Scientist: The surface this binder covers on bacterial holo-[acyl-carrier-protein] synthase is mostly helical, with some strand and loop, and mixes hydrophobic side chains with many basic ones.

The target sequence is: MIIGTGVDIVKNKRIERLINKYGEHFLKKVYTEIEIEYCQAKKKSISSFAARFAAKEAVLKALGTGMRNNNWQEIEIANNELGKPEVLLFNKTAKKAEELKVTSIFISISHEKEYSIAQIIMEGEK

The starting minibinder, 94 residues long, is: NEYKKIAKELFSYVLKKLREYLDEYGDELDGDKRDALEKAIEYAEDFLAADSDDDLEKYRQKFVDVMAGGEKDVNLYDRIAADDEDLYLIIIIL

Backbone model:
């Protein structure tokens, strides 16, 4: 059954401004090392970063935690061998998903020149 | 050290914005929300006055916790984010 859902849309230029102004400080607060390496390798690095920002927000919305702990490093968007994005949870955020009996997390990402959007569906048991 | 400089700059900006919000909307806040806002301002001030790494992390965490609602589930992010998207994003990277 569906345990929770989340969706978030992010203006790419807002992420660009944060990267330009705060550099590594912003990146290391929000993204994992794997995410940073992946996004920096992309031709459209800003939209890749923005999509993952939106995905992390959508995960937090689906869990119902909001900004309570601000554990962005505990959510990682990784790509499998086929290039499909998948969500990995760690530490307290993973424990929250287990408490909610989440068994599967599905992600869809889309972006264009101005915006990036991510949708999360969490499936699990009652 | 570059982290400390950036963090102090971010907290200085946030403190200015929270003081402005309290001055403009403080009388419209219920007691729990106003108390949380005043504590957030206090922790930001404590952060700016601190120097040791342990004190800096302590006050940063206290600030983040009170902004997220703390014990009373009073979420200041939702109210402030409605008025200032840049402030919301800056608080994320504190």
């Amino acid at each position: 059954m569906i345990i929770g859902t989340g969706v978030d849309i992010v203006k790419n230029k807002r992420i660009e401004r944060l990267i330009n102004k705060y550099g590594e400080h912003f990146l290391k607060k929000v993204y994992t090392e794997i995410e940073i390496e992946y996004c920096q390798a992309k031709k459209k690095s800003i939209s890749s970063f923005a999509a993952r920002f939106a995905a992390k927000e959508a995960v937090l919305k689906a869990l119902g935690t909001g900004m309570r702990n601000n554990n962005w490093q505990e959510i990682e968007i990784a790509n499998n061998e086929l290039g499909k994005p998948e969500v990995l949870l760690f530490n307290k955020t993973a424990k929250k998903a287990e408490e909610l009996k989440v068994t599967s997390i599905f992600i869809s990402i889309s972006h264009e020149k101005e915006y990036s959007i991510a949708q999360i569906i969490m499936e699990g048991e009652k | 050290n570059e982290y400390k400089k950036i963090a102090k700059e971010l907290f200085s900006y946030v403190l200015k914005k929270l003081r402005e919000y309290l001055d403009e909307y403080g009388d419209e806040l219920d007691g729990d929300k106003r108390d949380a806002l005043e504590k957030a301002i206090e922790y930001a001030e404590d952060f700016l006055a601190a120097d040791s790494d342990d004190d800096l992390e302590k006050y940063r965490q206290k600030f983040v916790d009170v902004m997220a609602g703390g014990e009373k589930d009073v979420n200041l992010y939702d109210r402030i984010a409605a008025d200032d998207e840049d402030l919301y994003l800056i608080i994320i990277i504190l």

How do they meet?

Colleague: Mainly through the binder's fifth helix. Its L89, I92 and I93 cover the target's L18, Y22, F26, F53, M67 and W72, while its E85 and D86 pair with target arginines. The binder's first helix rests on target Y22 and H25. All structures and effects here come from computer prediction, not measurement.

Scientist: True or false: the first trial, Y3H with E85T, weakens binding.

Colleague: True, predicted binding is weaker. In the starting design, binder Y3 rests on target H25, and binder E85 forms a salt bridge with target R14. The variant cannot be placed reliably, so neither mutation can be singled out. The starting design remains the current lead.

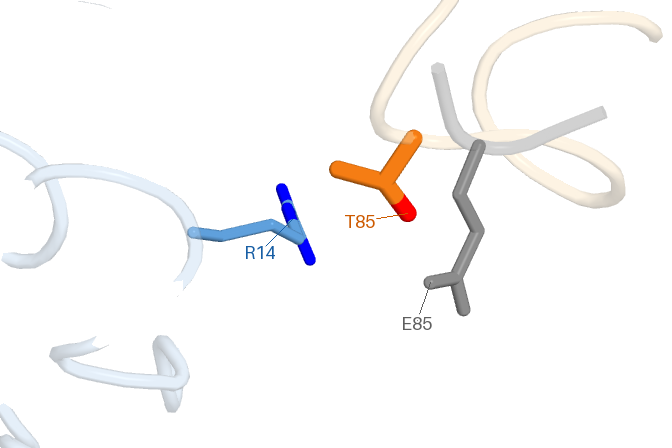
E85T beside target R14, with the old side chain gray, the new one orange and target residues blue. Here and below, any dashes link polar atoms that lie close in one sampled model; the text goes by what most predictions agree on, which may be fewer bonds.

Scientist: Explain briefly how D73M with I92Y changes binding.

Colleague: It erodes predicted binding and leaves no dependable pose. Binder D73, in a loop, only grazes target R68, whereas binder I92 nestles against target M67 and W72. Tyrosine may be too bulky or polar there, though this trial doesn't isolate it.

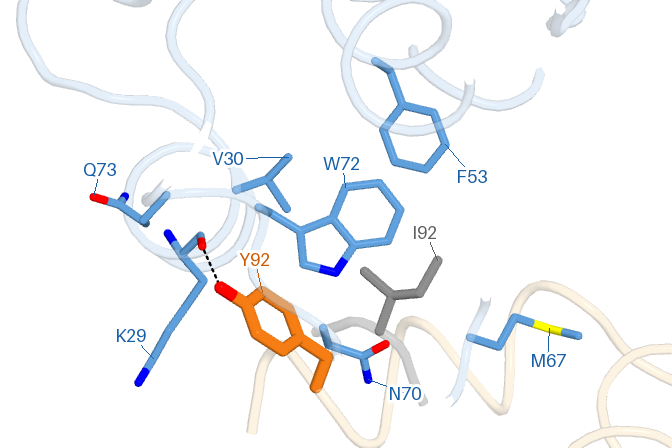
I92Y among target F53, M67, N70 and W72.

Scientist: Predict the consequence of E85D for target engagement.

Colleague: Probably no change. The shorter aspartate still lies against target R14 but loses the salt bridge, which suggests that this charge pair contributes little. The current lead keeps E85.

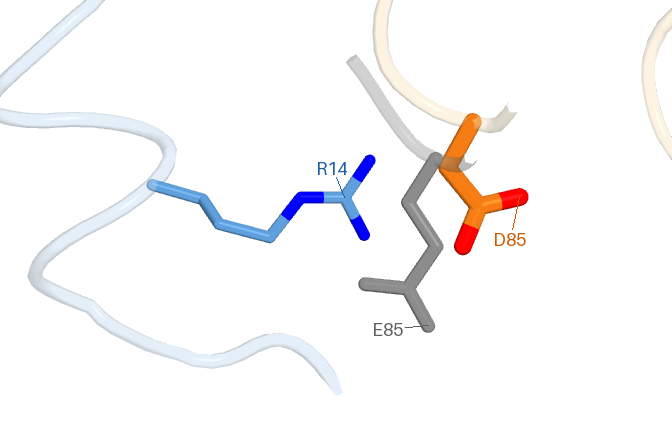
E85D next to target R14.

Scientist: Should I prioritize D73E when choosing binders to make?

Colleague: No particular reason; predicted binding is about the same. The aspartate brushes target R68, and the longer glutamate finds no steady partner. Binder D86 also loses its salt bridge to target R14, at no apparent cost.

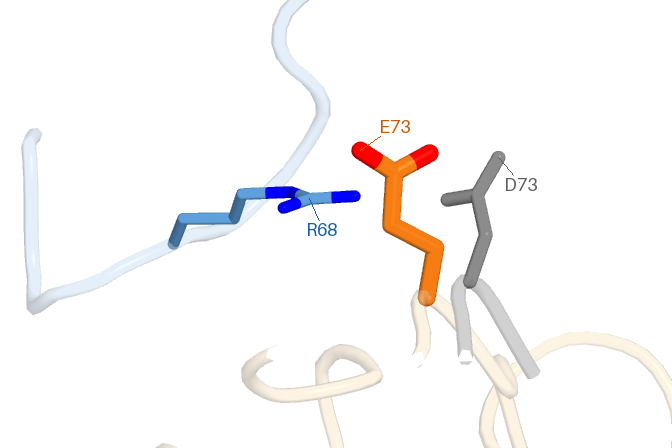
D73E near target R68.

Scientist: True or false: Y3T with I92M makes a weaker binder.

Colleague: False; modelled binding barely shifts. The small threonine gives up most of the contact with target H25. Methionine keeps target M67 and W72 and adds F53, but loses a backbone hydrogen bond to N70. Binder I90 gains target Y22, while binder D86 loses its bridge to target R14. Gains and losses may cancel, and neither mutation is kept.

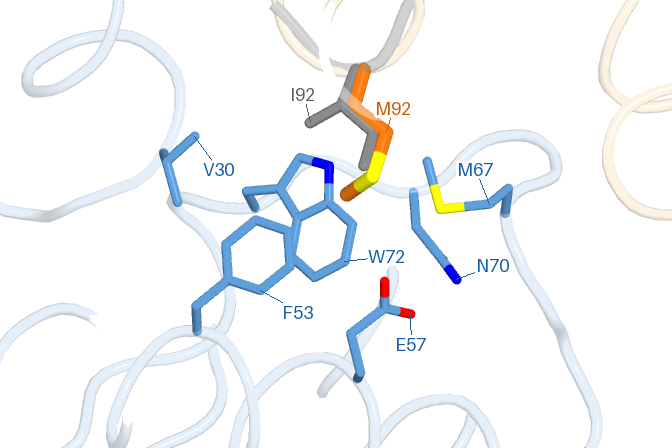
I92M among target F53, M67, N70 and W72.

Scientist: How does L10F change binding?

Colleague: It erodes binding in the prediction. Binder L10, on the first helix, sits against target Y22, and with phenylalanine there is no reliable placement. Both side chains are hydrophobic, so I infer that the larger, rigid ring fits poorly.

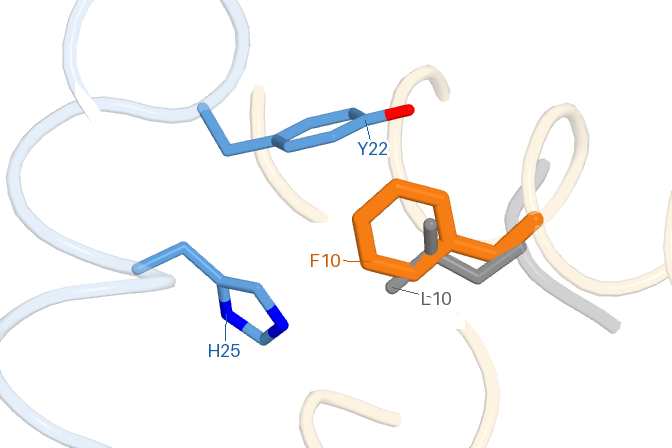
L10F beside target Y22 and H25.

Scientist: What do you predict for engagement with D73N and L89D?

Colleague: Probably no change. Binder L89 touches target R14, L18 and F53; aspartate keeps L18, leaves F53 and forms a salt bridge with R14. Binder N73 has no steady contact. The pose shifts, costing binder I6 its contact with target H25, D86 its bridge to target R14, and I93 its packing against target K29. The new charge pair may compensate, but the current lead stands.

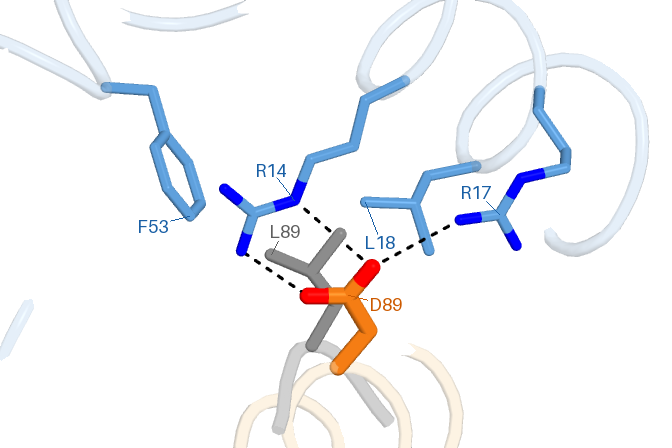
L89D among target R14, R17, L18 and F53.

Scientist: Does D73Y with I91L deserve priority?

Colleague: Not particularly; computed binding is essentially unchanged. Binder position 73 loses its glancing contact with target R68, and position 91, previously without a partner, just reaches target N70. Binder Y88 slips off target M67. Both mutated positions look peripheral.

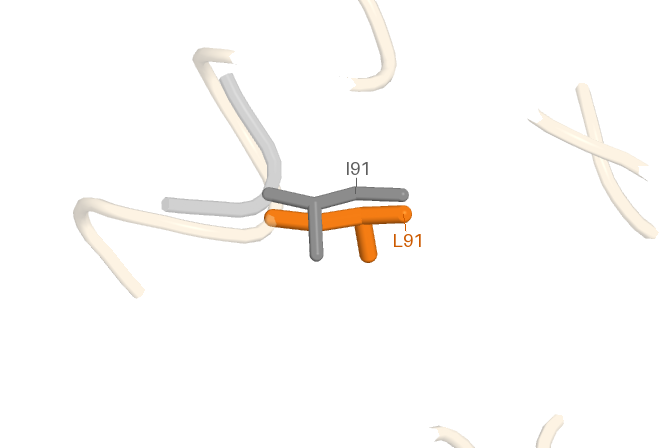
I91L, with no target residue near enough to draw.

Scientist: True or false: combining L10F, R60Y and I93Y weakens binding.

Colleague: True, it is predicted to weaken, with no trustworthy pose. R60Y, on the third helix, removes a positive charge near target K29, which could ease repulsion. But I93Y enlarges a side chain lodged against target Y22, F26 and K29, and L10F is already unfavorable alone, so blame can't be apportioned.

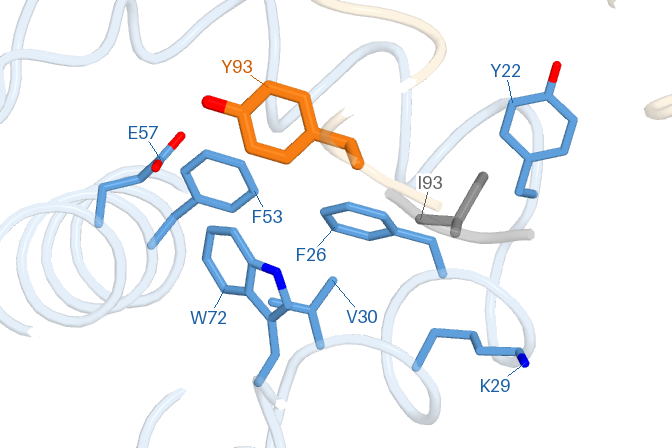
I93Y laid onto the earlier design's pose, among target Y22, F26, K29 and V30.

Scientist: Explain briefly what Y13D with L89M does to binding.

Colleague: It boosts predicted binding, and this becomes the current lead. Binder Y13, on the first helix, has no steady contact, but aspartate forms a salt bridge with target K21 and a hydrogen bond with Y22. Flexible methionine keeps leucine's partners, target R14, L18 and F53. Binder L10 and Y88 also gain packing against target H25 and E57, respectively. The new polar contacts are a plausible cause, though the mutations aren't separated.

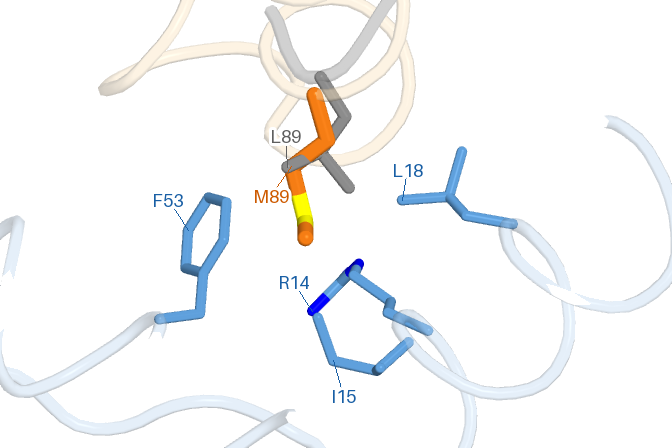
L89M among target R14, I15, L18 and F53.

Scientist: Predict the consequence of adding L94V.

Colleague: Probably stronger engagement, so it is carried forward. The binder's last residue makes a backbone hydrogen bond to target K29 with either side chain. Elsewhere, binder I90 gains target Y22 and binder L10 loses target H25. These contacts don't clearly explain the gain.

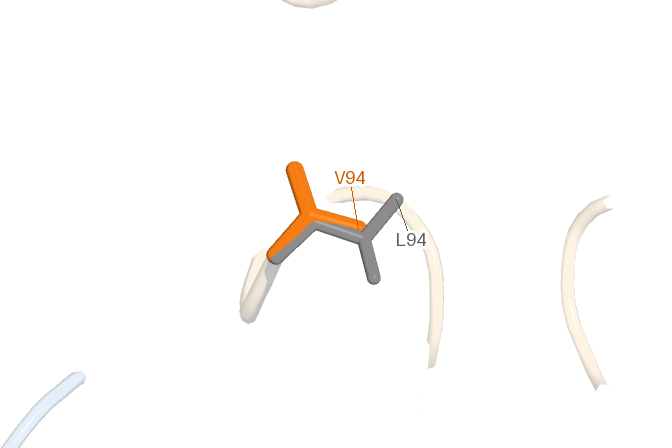
L94V, with no target residue within drawing distance.

Scientist: Should I prioritize E85Q, M89V and I93Y together?

Colleague: No, deprioritize them; predicted binding falls sharply, and no convincing pose remains. In the current lead, binder E85 lies against target R14, M89 spans target R14, L18 and F53, and I93 meets target Y22, H25, F26 and K29. Shortening one hydrophobic side chain while enlarging another may spoil the fit of this helix face.

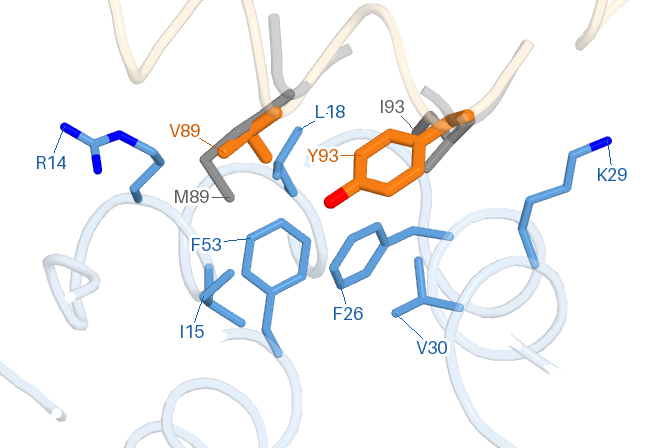
I93Y and M89V with target R14, L18, F26, K29 and F53.

Scientist: True or false: E85R makes a weaker binder.

Colleague: False, it is predicted to bind more strongly and joins the current lead. Glutamate at this stage only rests against target R14. Arginine keeps that contact and reaches the target's strand, forming a salt bridge with D8 and a hydrogen bond to the backbone of I9. Those links apparently outweigh having a like charge near R14.

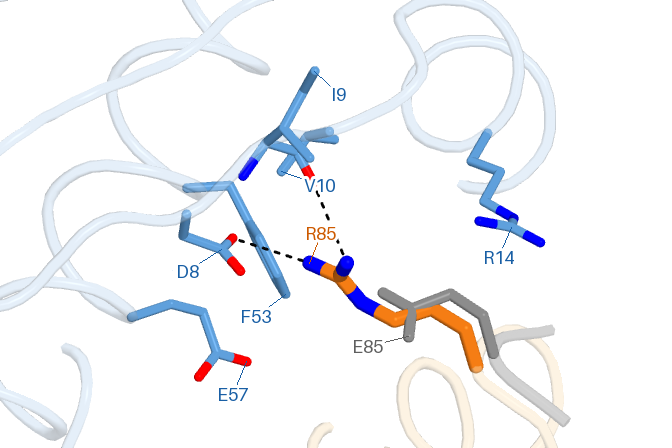
E85R with target D8, I9, V10 and R14.

Scientist: In brief, how do R60E, A68G and M89L change binding?

Colleague: They erode modelled binding severely, and the binder sits differently. Binder position 60 leaves target K29 to pair with target R17 and hydrogen-bond to Y22. Glycine loses alanine's light touch on target R68 and N69, and binder position 89 loses all steady contact. The new charge pair may favor a poorer arrangement, but no mutation is isolated.

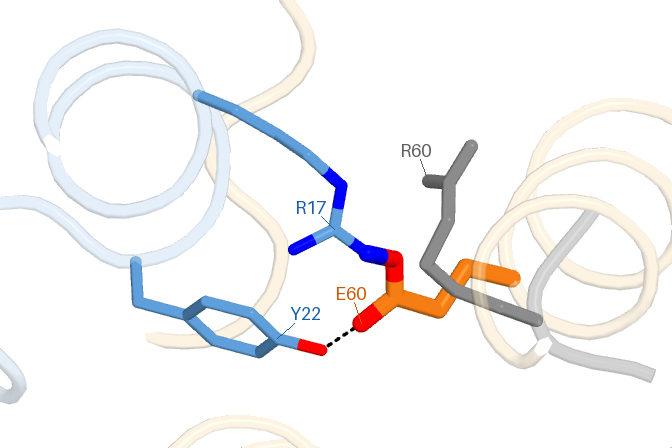
R60E with target R17 and Y22, the old binder laid onto the new pose.

Scientist: What consequence do you expect from D23E?

Colleague: Probably no change in engagement. Neither acid at this first-helix position holds the target. Elsewhere, binder D78 gains a salt bridge with target R68 and a hydrogen bond to the backbone of G66, and binder Y88 meets R68. Binder D73 and D86 lose their bridges to target R68 and R17, respectively. The mutation isn't kept.

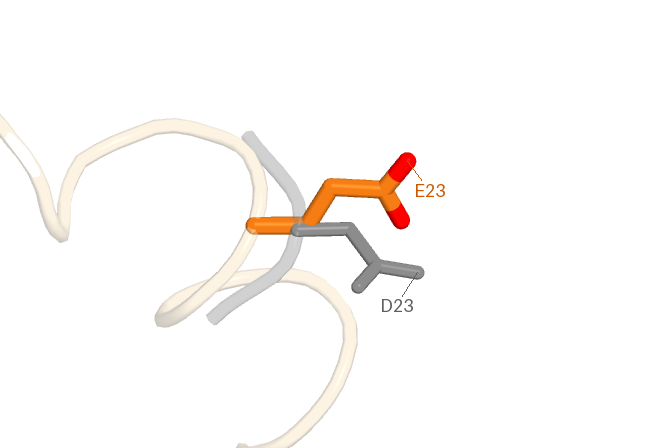
D23E, with no target residue close enough to show.

Scientist: Should L10F, Y88H and I93F together be a priority?

Colleague: No; expected binding drops steeply, and the placement is uncertain. Binder Y88 hydrogen-bonds to target E57, which the shorter histidine may not reach. Binder L10 and I93 both press against target Y22, where added rings could crowd the interface. Any of these could contribute.

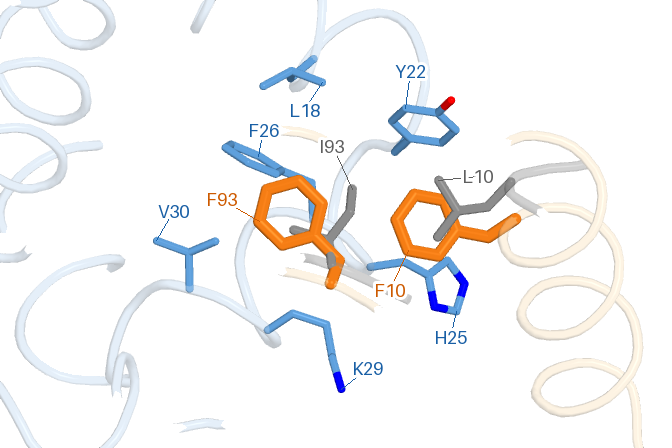
I93F and L10F with target L18, Y22, H25, F26 and K29.

Scientist: True or false: G69M weakens binding.

Colleague: False; predicted binding hardly moves. Neither glycine nor methionine in this binder loop makes steady target contact, so the added side chain seems unused. Binder D73 loses its bridge to target R68, and the current lead stays.

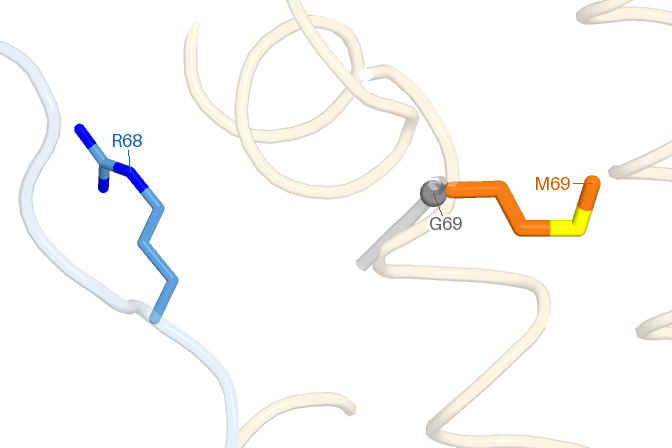
G69M near target R68.

Scientist: Explain briefly how K4E, I41K and I90L change binding.

Colleague: They boost computed binding, and all are kept. Binder positions 4 and 41, on the first and second helices, have no steady target contact before or after. Binder L90 leans on target Y22 as isoleucine does, and binder I93 loses its packing against target H25. The contacts leave this gain unexplained.

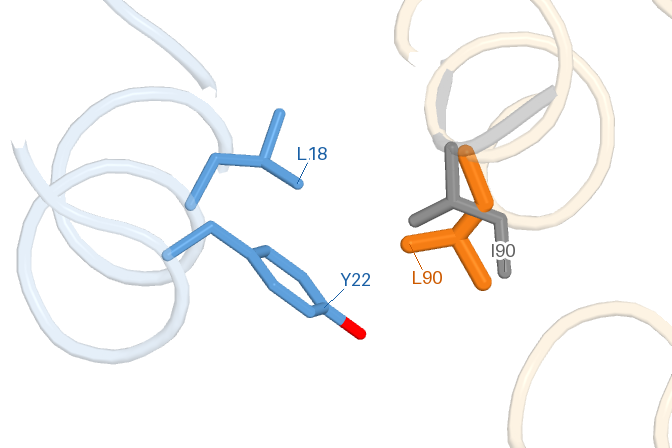
I90L beside target L18 and Y22.

Scientist: Predict the consequence of M89L with I93Q.

Colleague: Probably much weaker engagement. Leucine keeps methionine's partners, target R14, L18 and F53. Glutamine still meets target Y22 and F26, but trades packing against K29 for H25. A polar amide in this largely hydrophobic spot is the likelier culprit, although it isn't tested alone.

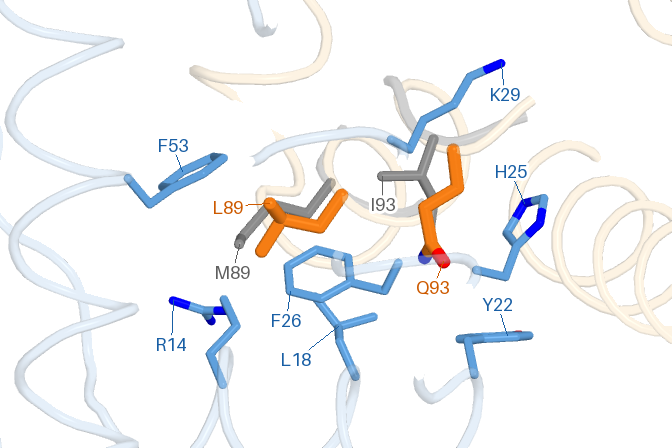
I93Q and M89L with target L18, Y22, H25, F26 and F53.

Scientist: Which design is best overall?

Colleague: The one carrying K4E, Y13D, I41K, E85R, L89M, I90L and L94V. Its predicted binding is far better than the starting design's, and its interface is modelled with confidence.

Its sequence is: NEYEKIAKELFSDVLKKLREYLDEYGDELDGDKRDALEKAKEYAEDFLAADSDDDLEKYRQKFVDVMAGGEKDVNLYDRIAADDRDLYMLIIIV

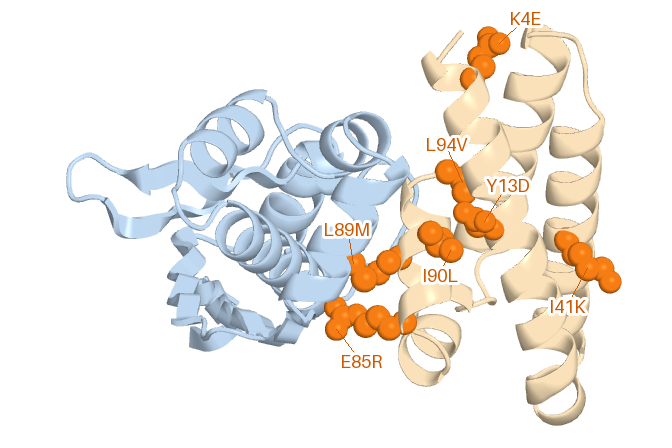
The whole final complex, target pale blue and binder pale orange, with side chains that differ from the start as orange spheres.

Scientist: What does this target want from a binder?

Colleague: The predictions favor an aliphatic core on the fifth helix: binder M89 against target L18 and F53, L90 against target Y22, I92 against target F53 and W72, and I93 against target Y22 and F26. Binder I6 and L10 also cover Y22, and valine is preferred to leucine at the chain's end. There is some latitude, since variants with aspartate at 89 or methionine at 92 hold level.

Around that core, they favor matched polar groups: binder D13 with target K21 and Y22, D86 with target R14 and R17, Y88 with target E57, and the long R85 with target D8 and I9. Mutations at binder positions 23, 69 and 73 bring no gain.

They disfavor phenylalanine at binder position 10. Every variant with an aromatic ring or glutamine at 93, or tyrosine at 92, also fares worse, though always alongside other mutations, so keeping those positions aliphatic looks safest.